# Varying an antibody Fv against PrtN

Our target is the pyocin activator protein PrtN, from Gammaproteobacteria.

Here is its sequence: MALPSEPTTRSLLAEKFNYQPFIPLVEVAELLFGMSATTIKRKAAQQDLPFPVVRLSGSQKSPWLVSFDDLVKFVERKRLQNEKIWKKNNGSRRVSFRY

And here is our starting Fv, numbered sequentially along each chain: VH: EVQLVQSGAEVKKPGSSVKVSCKASGGTSKKDNVSWVRQAPGQGLEWMGGIVPILDYPNYAQKFQGRVTITADESTSTAYMELSSLRSEDTAVYYCARWVVSGDSMTISWGQGTLVTVSS VL: NFMLTQPHSVSESPGKTVTISCTRSSGSIDDNYVYWYQQRPGSAPTTVIYRADERASGVPDRFSGSIDSSSNSASLTISGLKTEDEADYYCQSADSSTRTYVFGGGTKLTVL

The predicted pose of the binder on its target:
């Protein structure tokens, strides 16, 4: 019997974003980056984000989007990064609490 | 509307630890962000740390790194803050705040506060 | 690693208008949302303004928030001052790089 390897990043994000294949970038700006909508749009236009972003039409009024798969990959990288920092700070001995 | 109820006041000795709870009721989002904020007597608000559930790990103010642990139990809708190695300057009221997202709107709700007194 | 600087106190007469400033010491005020909180003596804070300029539910129209990019500051403006507005007011913003938050030092509003 195999245990789940990384239990639920994809499932948590799918539920949060109602199983959408593309997520409006402004919906994740403050949550993931602490950024205002104005700043995230500027960074999208400059291609200055840690994942690809697109507009599905050529209109300047089209929202910037991130694919669900790229969002999952980004969150997984950040979780791994945070875990590495935690292990370094705690000497990899034990966790005080389980989540 | 979400109501936050915190655990009761505590008196602690220097060098000990305190664990404050914050239970949400009345409305729920399992993915709410939680922050912990303290206020020493006669002083302003000071952000201690918070947890962003999607990222799975908490973030702490540098001042508290190594002394504070923030956790959550989604089955009971309760968040916890534990502060260790207490000193007299840790005497403060400790607040939890939850960020509740509903559609396009956001609400930040505050708990009633928990007085922690550290005295010898 | 930034500070939010607020005046220590402000006072004004009932019916008048007061503005409380919140100046960011480094990084742009535009990069992260500013939140405003009200705290009456002996009470927990309550949220007045979300995301720079959105009033919380139940907050009167006479409260408003704004951003001034040229001075790198946010402002809370309270018009038609009432004695019940007497409280401490705090601004808050984020550091995107560390995912941490900072409060301003707070402003005591006296309505005389």

Every structure and binding outcome we discuss is computed by a prediction model rather than measured.

## Candidate 1

We begin with VH glycine 103 to glutamate, which renders the binder neither more nor less potent in the prediction. Glycine has no steady contact, and glutamate lands near the like charge of target Glu27, apparently at little net cost. The starting design remains our baseline, the best so far.

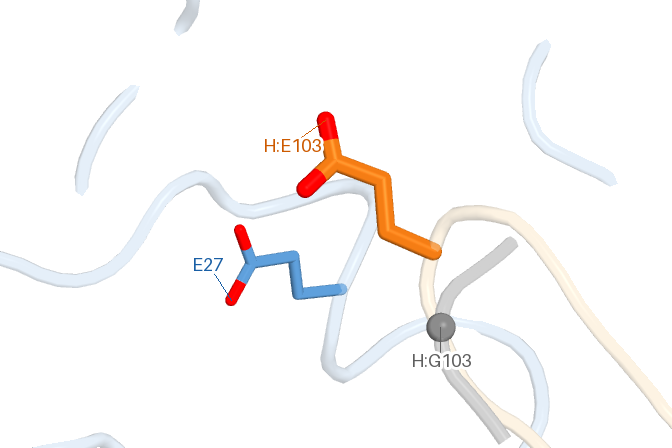
VH glycine 103 to glutamate beside target Glu27, with the old binder laid onto the new pose, the old residue gray, the new orange and the target blue. In every panel, a dashed line is a polar contact in that particular model; the text counts only contacts that most of the models share.

## Candidate 2

Engineered into the baseline, VH tyrosine 57 to valine, VL aspartate 30 to phenylalanine and VL aspartate 31 to lysine greatly loosen predicted binding. The model cannot place this Fv reliably. VL Asp31 normally pairs with target Arg42, so the charge reversal is a reasonable suspect, though it isn't tested alone.

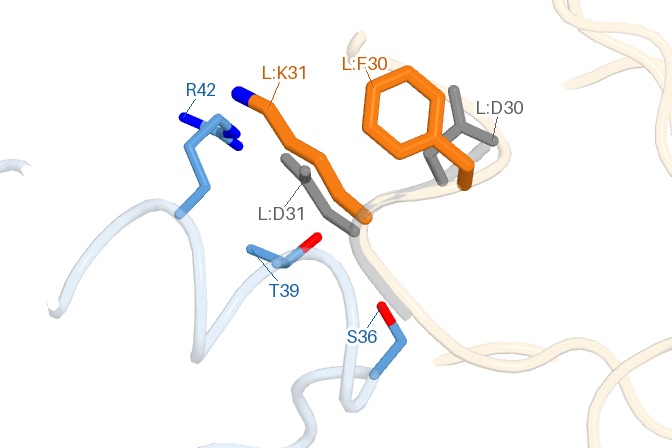
VL aspartate 30 to phenylalanine and aspartate 31 to lysine, laid onto the earlier pose beside target Ser36, Thr39 and Arg42.

## Candidate 3

Per the model, binding after VH asparagine 33 to leucine moves neither up nor down. Asparagine grazes target Leu31, while leucine finds no steady partner in this pose. VH Lys31 also loses its salt bridge to target Glu15. We keep the baseline.

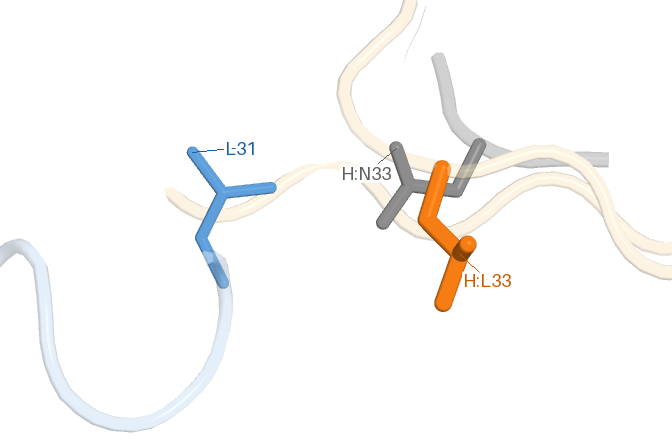
VH asparagine 33 to leucine, beside target Leu31.

## Candidate 4

Following VH leucine 55 to isoleucine, VH tyrosine 57 to leucine and VL serine 28 to asparagine, predicted binding is essentially unaltered. VH Ile55 rests against target Leu13 and Val75, where leucine made only glancing contacts. VH position 57 keeps target Asn82 and trades Glu83 for Lys78, while VL position 28 stays out of contact. The baseline stands.

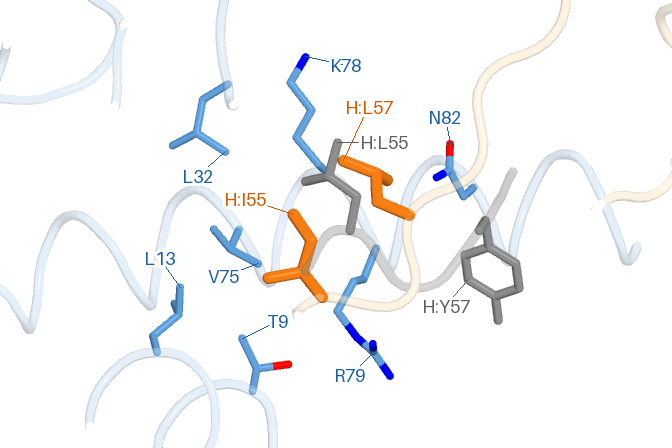
VH leucine 55 to isoleucine and tyrosine 57 to leucine, near target Leu13, Val75, Lys78 and Asn82.

## Candidate 5

Together, VH tryptophan 99 to tyrosine, VH methionine 106 to valine and VL serine 96 to tyrosine render the binder more potent in the model. VL position 96 exchanges a hydrogen bond to the target's Phe33 backbone for packing against Met35, Thr39 and Lys43. Both smaller VH residues lose a faint touch on target Glu30. The pose also shifts, letting the VH Pro53 and Ile54 backbones bond to target Arg79. We can't divide the credit, and all three edits enter the baseline.

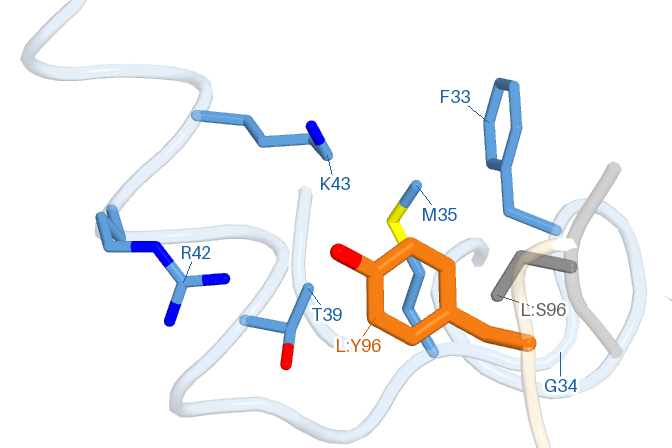
VL serine 96 to tyrosine, near target Phe33, Met35, Thr39 and Lys43.

## Candidate 6

Built into that baseline, VH aspartate 32 to tyrosine, VH glycine 103 to glutamate, VL alanine 52 to phenylalanine and VL tyrosine 96 to serine tighten predicted binding. The pose moves again. The larger VL Phe52 reaches target Ser36, and VL Ser96 recovers its bond to target Phe33. VH Glu103 makes a backbone hydrogen bond to target Glu27 despite their like charges, while VH Tyr32 only brushes target Leu31. We carry all four forward, so tyrosine at VL 96 is evidently dispensable here.

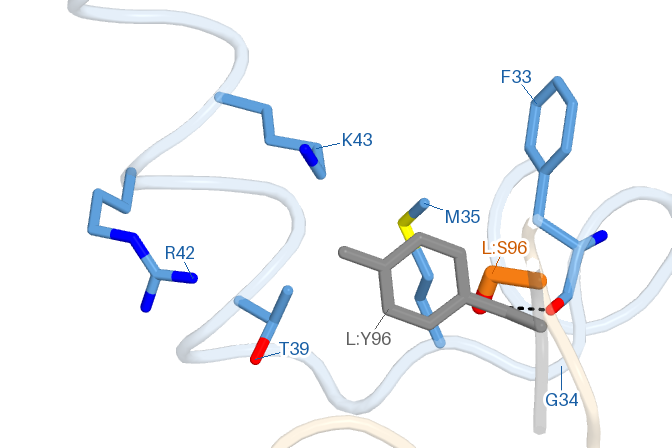
VL tyrosine 96 to serine, near target Phe33, Met35, Thr39 and Lys43.

## Candidate 7

Per the model, binding after VH tyrosine 32 to tryptophan, aspartate 56 to tryptophan and tyrosine 57 to glutamate moves sharply downward. VH position 56 loses its salt bridge and backbone bond to target Arg79. VH position 57 leaves target Leu32, Val75 and Lys78 for Asn82, plausibly because a carboxylate suits that largely nonpolar patch poorly. VH position 32 remains marginal. We keep none of these edits.

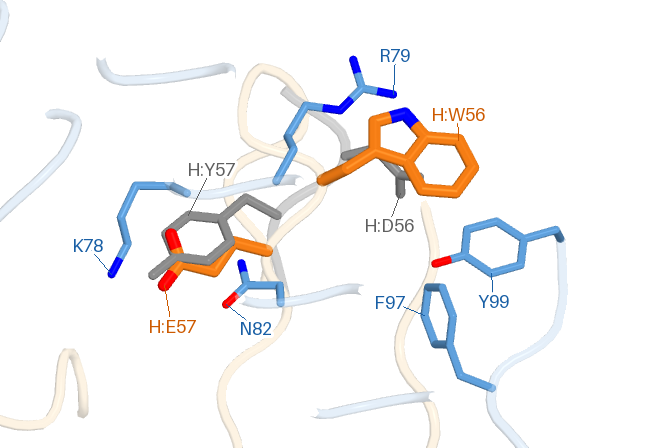
VH aspartate 56 to tryptophan and tyrosine 57 to glutamate near target Lys78, Arg79 and Asn82, with the old binder superimposed.

## Candidate 8

Following VH valine 101 to asparagine, VL aspartate 30 to tyrosine and VL asparagine 32 to histidine, predicted binding is greatly reduced. Notice that the VL positions keep their hydrogen bonds to target Ser36 and Gly34. The polar VH Asn101, however, loses valine's packing against target Glu27, Glu30 and Leu31. That may be the main cost, although the whole pose shifts too. The baseline stays.

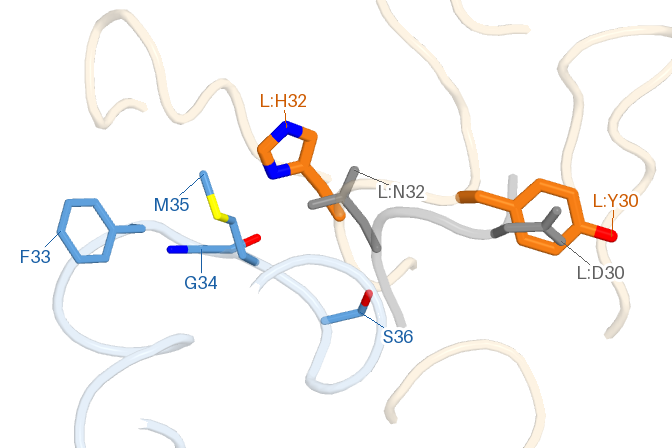
VL aspartate 30 to tyrosine and asparagine 32 to histidine, beside target Phe33 through Ser36.

## Candidate 9

VH asparagine 33 to aspartate, VL arginine 51 to lysine and VL serine 96 to arginine render the binder far less potent in the prediction. In the baseline, which we keep, VL Arg51 pairs with target Glu30 and VL Ser96 bonds to the target's Phe33 backbone. Either could be disturbed, but the new pose is too uncertain to tell us.

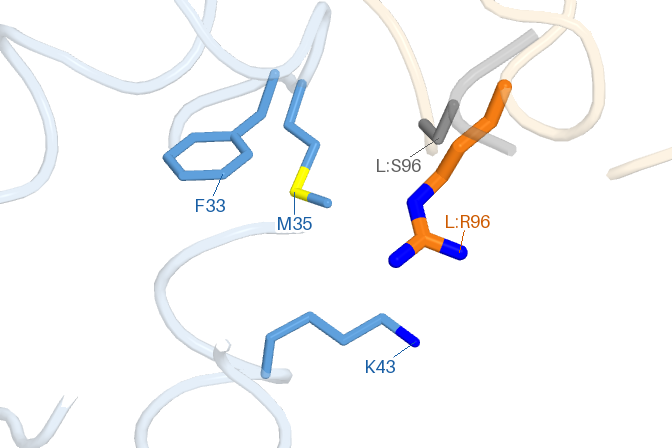
VL serine 96 to arginine, near target Phe33, Met35 and Lys43.

## Candidate 10

Introduced together, VH lysine 30 to glutamine, VH lysine 31 to leucine, VH glutamate 103 to asparagine and VL tyrosine 33 to phenylalanine greatly loosen modelled binding. None of the three VH positions holds a steady contact now, so their salt bridge and backbone bond to target Glu27 disappear. VL Phe33, lacking the hydroxyl, still packs but no longer bonds to the target's Ala37 backbone. These polar losses probably add up, and we keep the baseline.

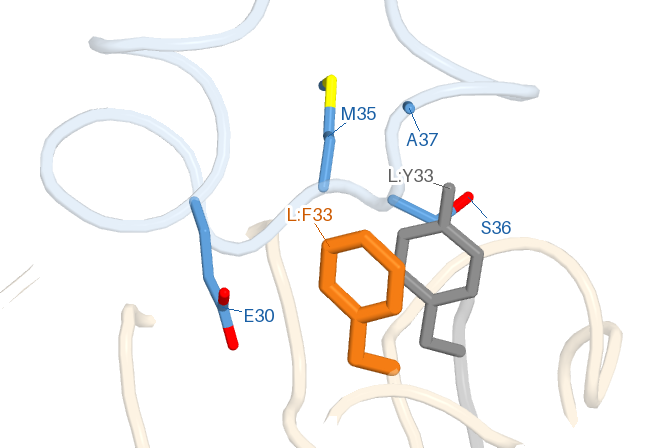
VL tyrosine 33 to phenylalanine, near target Glu30, Met35, Ser36 and Ala37.

## Candidate 11

Per the model, binding after VH tyrosine 99 to asparagine moves downward. Tyrosine only grazes target Leu31, so direct contact explains little. But the pose shifts, and other VH residues lose contacts with target Phe17, Glu27 and Arg79. Perhaps an aromatic ring here supports the surrounding loops. Tyrosine stays.

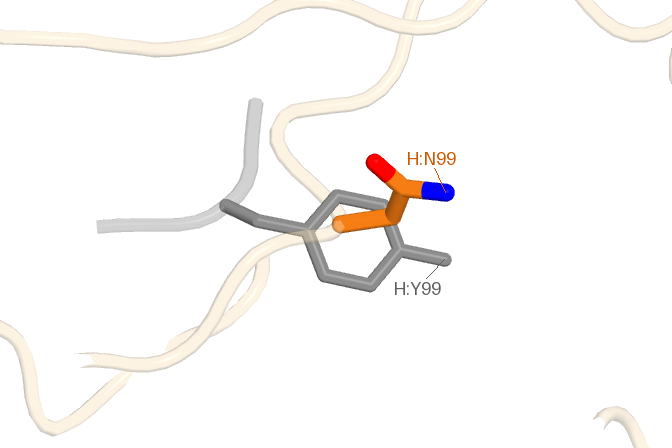
VH tyrosine 99 to asparagine, with the old binder laid onto the new pose.

## Candidate 12

Following VH isoleucine 54 to valine, VH leucine 55 to valine, VH asparagine 59 to phenylalanine and VL aspartate 31 to leucine, predicted binding is much reduced. VL Leu31 keeps backbone bonds but cannot replace the salt bridge to target Arg42. The shorter VH valines leave target Phe17 and Val75 for other partners, and VH Phe59 finds none. Lost charge pairing and altered packing could both contribute. The baseline holds.

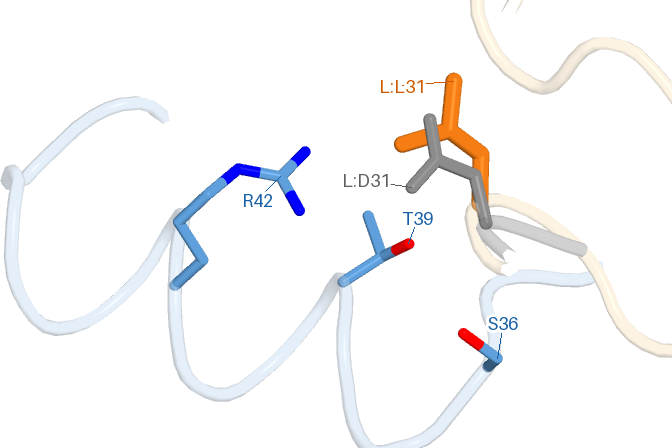
VL aspartate 31 to leucine, beside target Ser36, Thr39 and Arg42.

## Candidate 13

VH lysine 30 to tyrosine, VH tyrosine 32 to phenylalanine and VL phenylalanine 52 to asparagine render the binder far less potent in the model. VL position 52 lets go of target Ser36, and both VH positions lose faint contacts. That seems little for such a drop, so the accompanying pose shift, which separates VH Lys31 from target Glu27, may matter more. We set these edits aside.

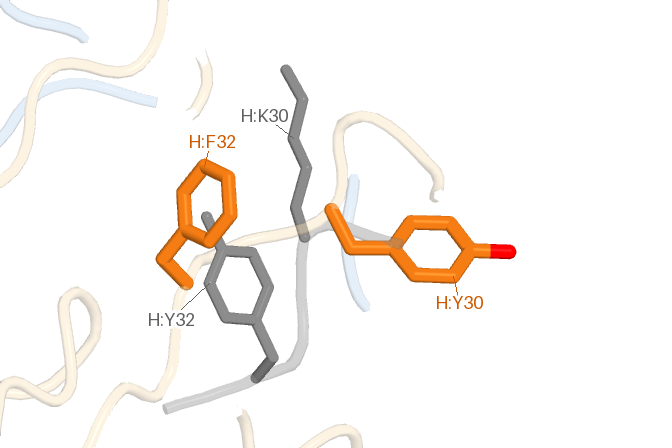
VH lysine 30 to tyrosine and tyrosine 32 to phenylalanine, with the old binder superimposed.

## Candidate 14

Engineered into the baseline, VH leucine 55 to valine, VL asparagine 32 to leucine and VL tyrosine 35 to phenylalanine greatly loosen predicted binding. With no trustworthy pose, we must reason from the old contacts. The VL edits remove groups that hydrogen-bond to target Gly34 and Glu30, and the VH edit shortens a side chain resting on target Val75. Any could contribute, and none is kept.

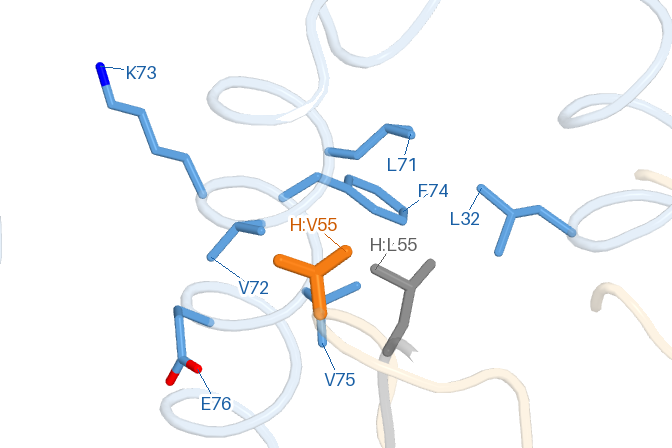
VH leucine 55 to valine, laid onto the earlier pose near target Leu32, Leu71, Val72 and Val75.

## Candidate 15

Per the model, binding after VH asparagine 33 to leucine moves upward. You saw this edit make no difference in candidate 3. Now leucine settles against target Leu31, a good hydrophobic match, while VH Val52 and Leu55 gain contact with target Leu32. The intervening edits have presumably brought that surface within reach. This becomes our baseline.

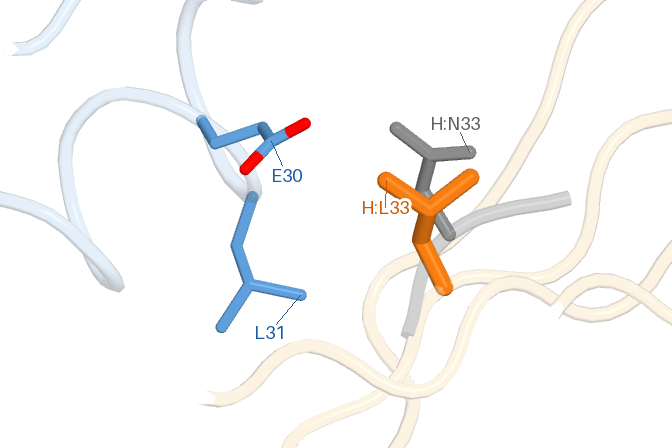
VH asparagine 33 to leucine, beside target Glu30 and Leu31.

## Candidate 16

Following VH isoleucine 54 to valine, VH tyrosine 57 to glutamate, VL phenylalanine 52 to tyrosine and VL tyrosine 101 to tryptophan, predicted binding is reduced. VH position 54 trades target Tyr19 and Phe68 for Phe17, and VH position 57 keeps target Val75 but loses Leu32 and Phe74. VL Trp101 drops a hydrogen bond to target Gly34, while VL Tyr52 still meets target Ser36. Thinner hydrophobic packing is a likely contributor. We keep the baseline.

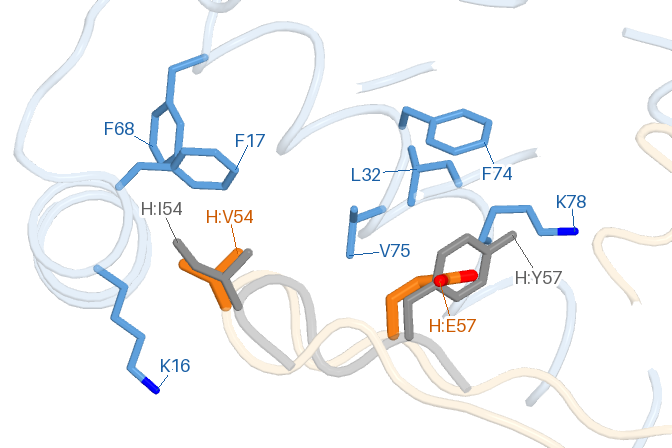
VH isoleucine 54 to valine and tyrosine 57 to glutamate, near target Phe17, Leu32, Phe68, Phe74 and Val75.

## Candidate 17

On its own, VH leucine 55 to aspartate renders the binder far less potent in the prediction. Leucine nestles among target Leu32, Phe68, Leu71, Val72 and Val75. Aspartate merely skims target Val75, Arg79 and Asn82 in a shifted pose, probably because burying a charge in that oily pocket is costly. Leucine stays.

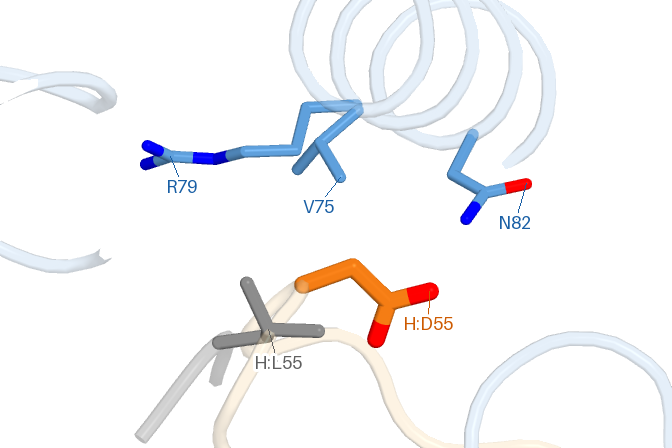
VH leucine 55 to aspartate near target Val75, Arg79 and Asn82, with the old binder superimposed.

## Candidate 18

Added to the baseline, VH isoleucine 54 to leucine, VH leucine 55 to isoleucine, VH valine 106 to isoleucine and VL asparagine 32 to aspartate greatly loosen predicted binding. Of the target's pocket residues, VH Ile55 retains only Val75, and VH Leu54 moves to target Lys16 and Phe17. VL Asp32 loses the bonds to the target's Phe33 and Gly34 backbone, while VH Ile106 gains packing on target Glu30. Candidate 4 tolerates VH Ile55, so either branching matters more in this pose or the other edits carry the cost. None is kept.

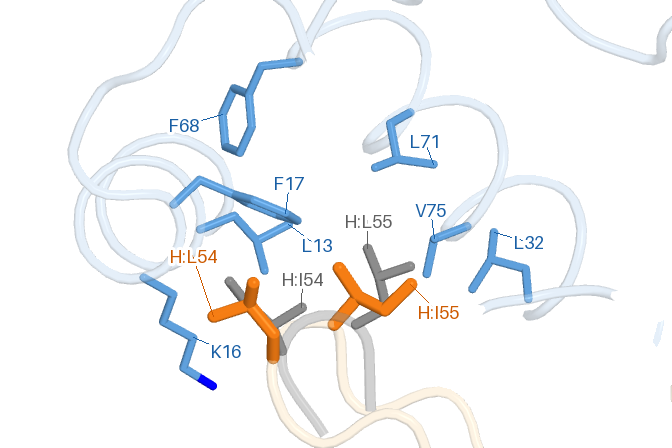
VH isoleucine 54 to leucine and leucine 55 to isoleucine, near target Lys16, Phe17, Leu32, Phe68 and Val75.

## What the predictions favor

Our best design is candidate 15, predicted to bind far better than the start, with a confidently modelled interface. It carries VH Tyr32, Leu33, Tyr99, Glu103 and Val106, plus VL Phe52.

Here is its sequence: VH: EVQLVQSGAEVKKPGSSVKVSCKASGGTSKKYLVSWVRQAPGQGLEWMGGIVPILDYPNYAQKFQGRVTITADESTSTAYMELSSLRSEDTAVYYCARYVVSEDSVTISWGQGTLVTVSS VL: NFMLTQPHSVSESPGKTVTISCTRSSGSIDDNYVYWYQQRPGSAPTTVIYRFDERASGVPDRFSGSIDSSSNSASLTISGLKTEDEADYYCQSADSSTRTYVFGGGTKLTVL

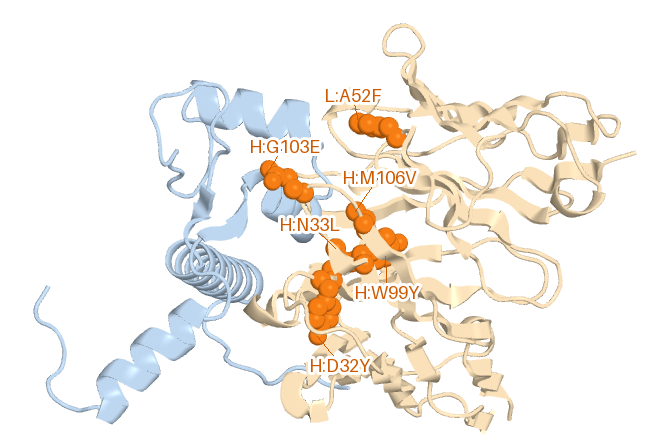
The whole final complex, with the target pale blue, the binder pale orange and side chains that differ from the start as orange spheres.

So what does PrtN want? Against its helices, the predictions favor hydrophobic side chains. The clearest cases are VH Leu55, in the pocket around target Phe68 and Val75, and VH Leu33, once the pose lets it reach target Leu31. VH Ile54, Tyr57 and Val101 extend that packing, and an aromatic residue at VH 99 seems to help indirectly.

Around the target's stretch from Phe33 to Ala37, they favor hydrogen-bonding partners for the backbone: VL Asn32, Tyr33, Ser96 and Tyr101. They also favor complementary charges, with VH Lys31 facing target Glu27, VH Asp56 facing target Arg79, VL Asp31 facing target Arg42, and VL Arg51, helped by the VL Tyr35 hydroxyl, facing target Glu30. These polar preferences come from grouped edits, so hold them more loosely.

To follow the predictions, then, avoid putting charge on the hydrophobic patch, breaking those salt bridges, or stripping the VL side chains of their hydrogen-bonding groups.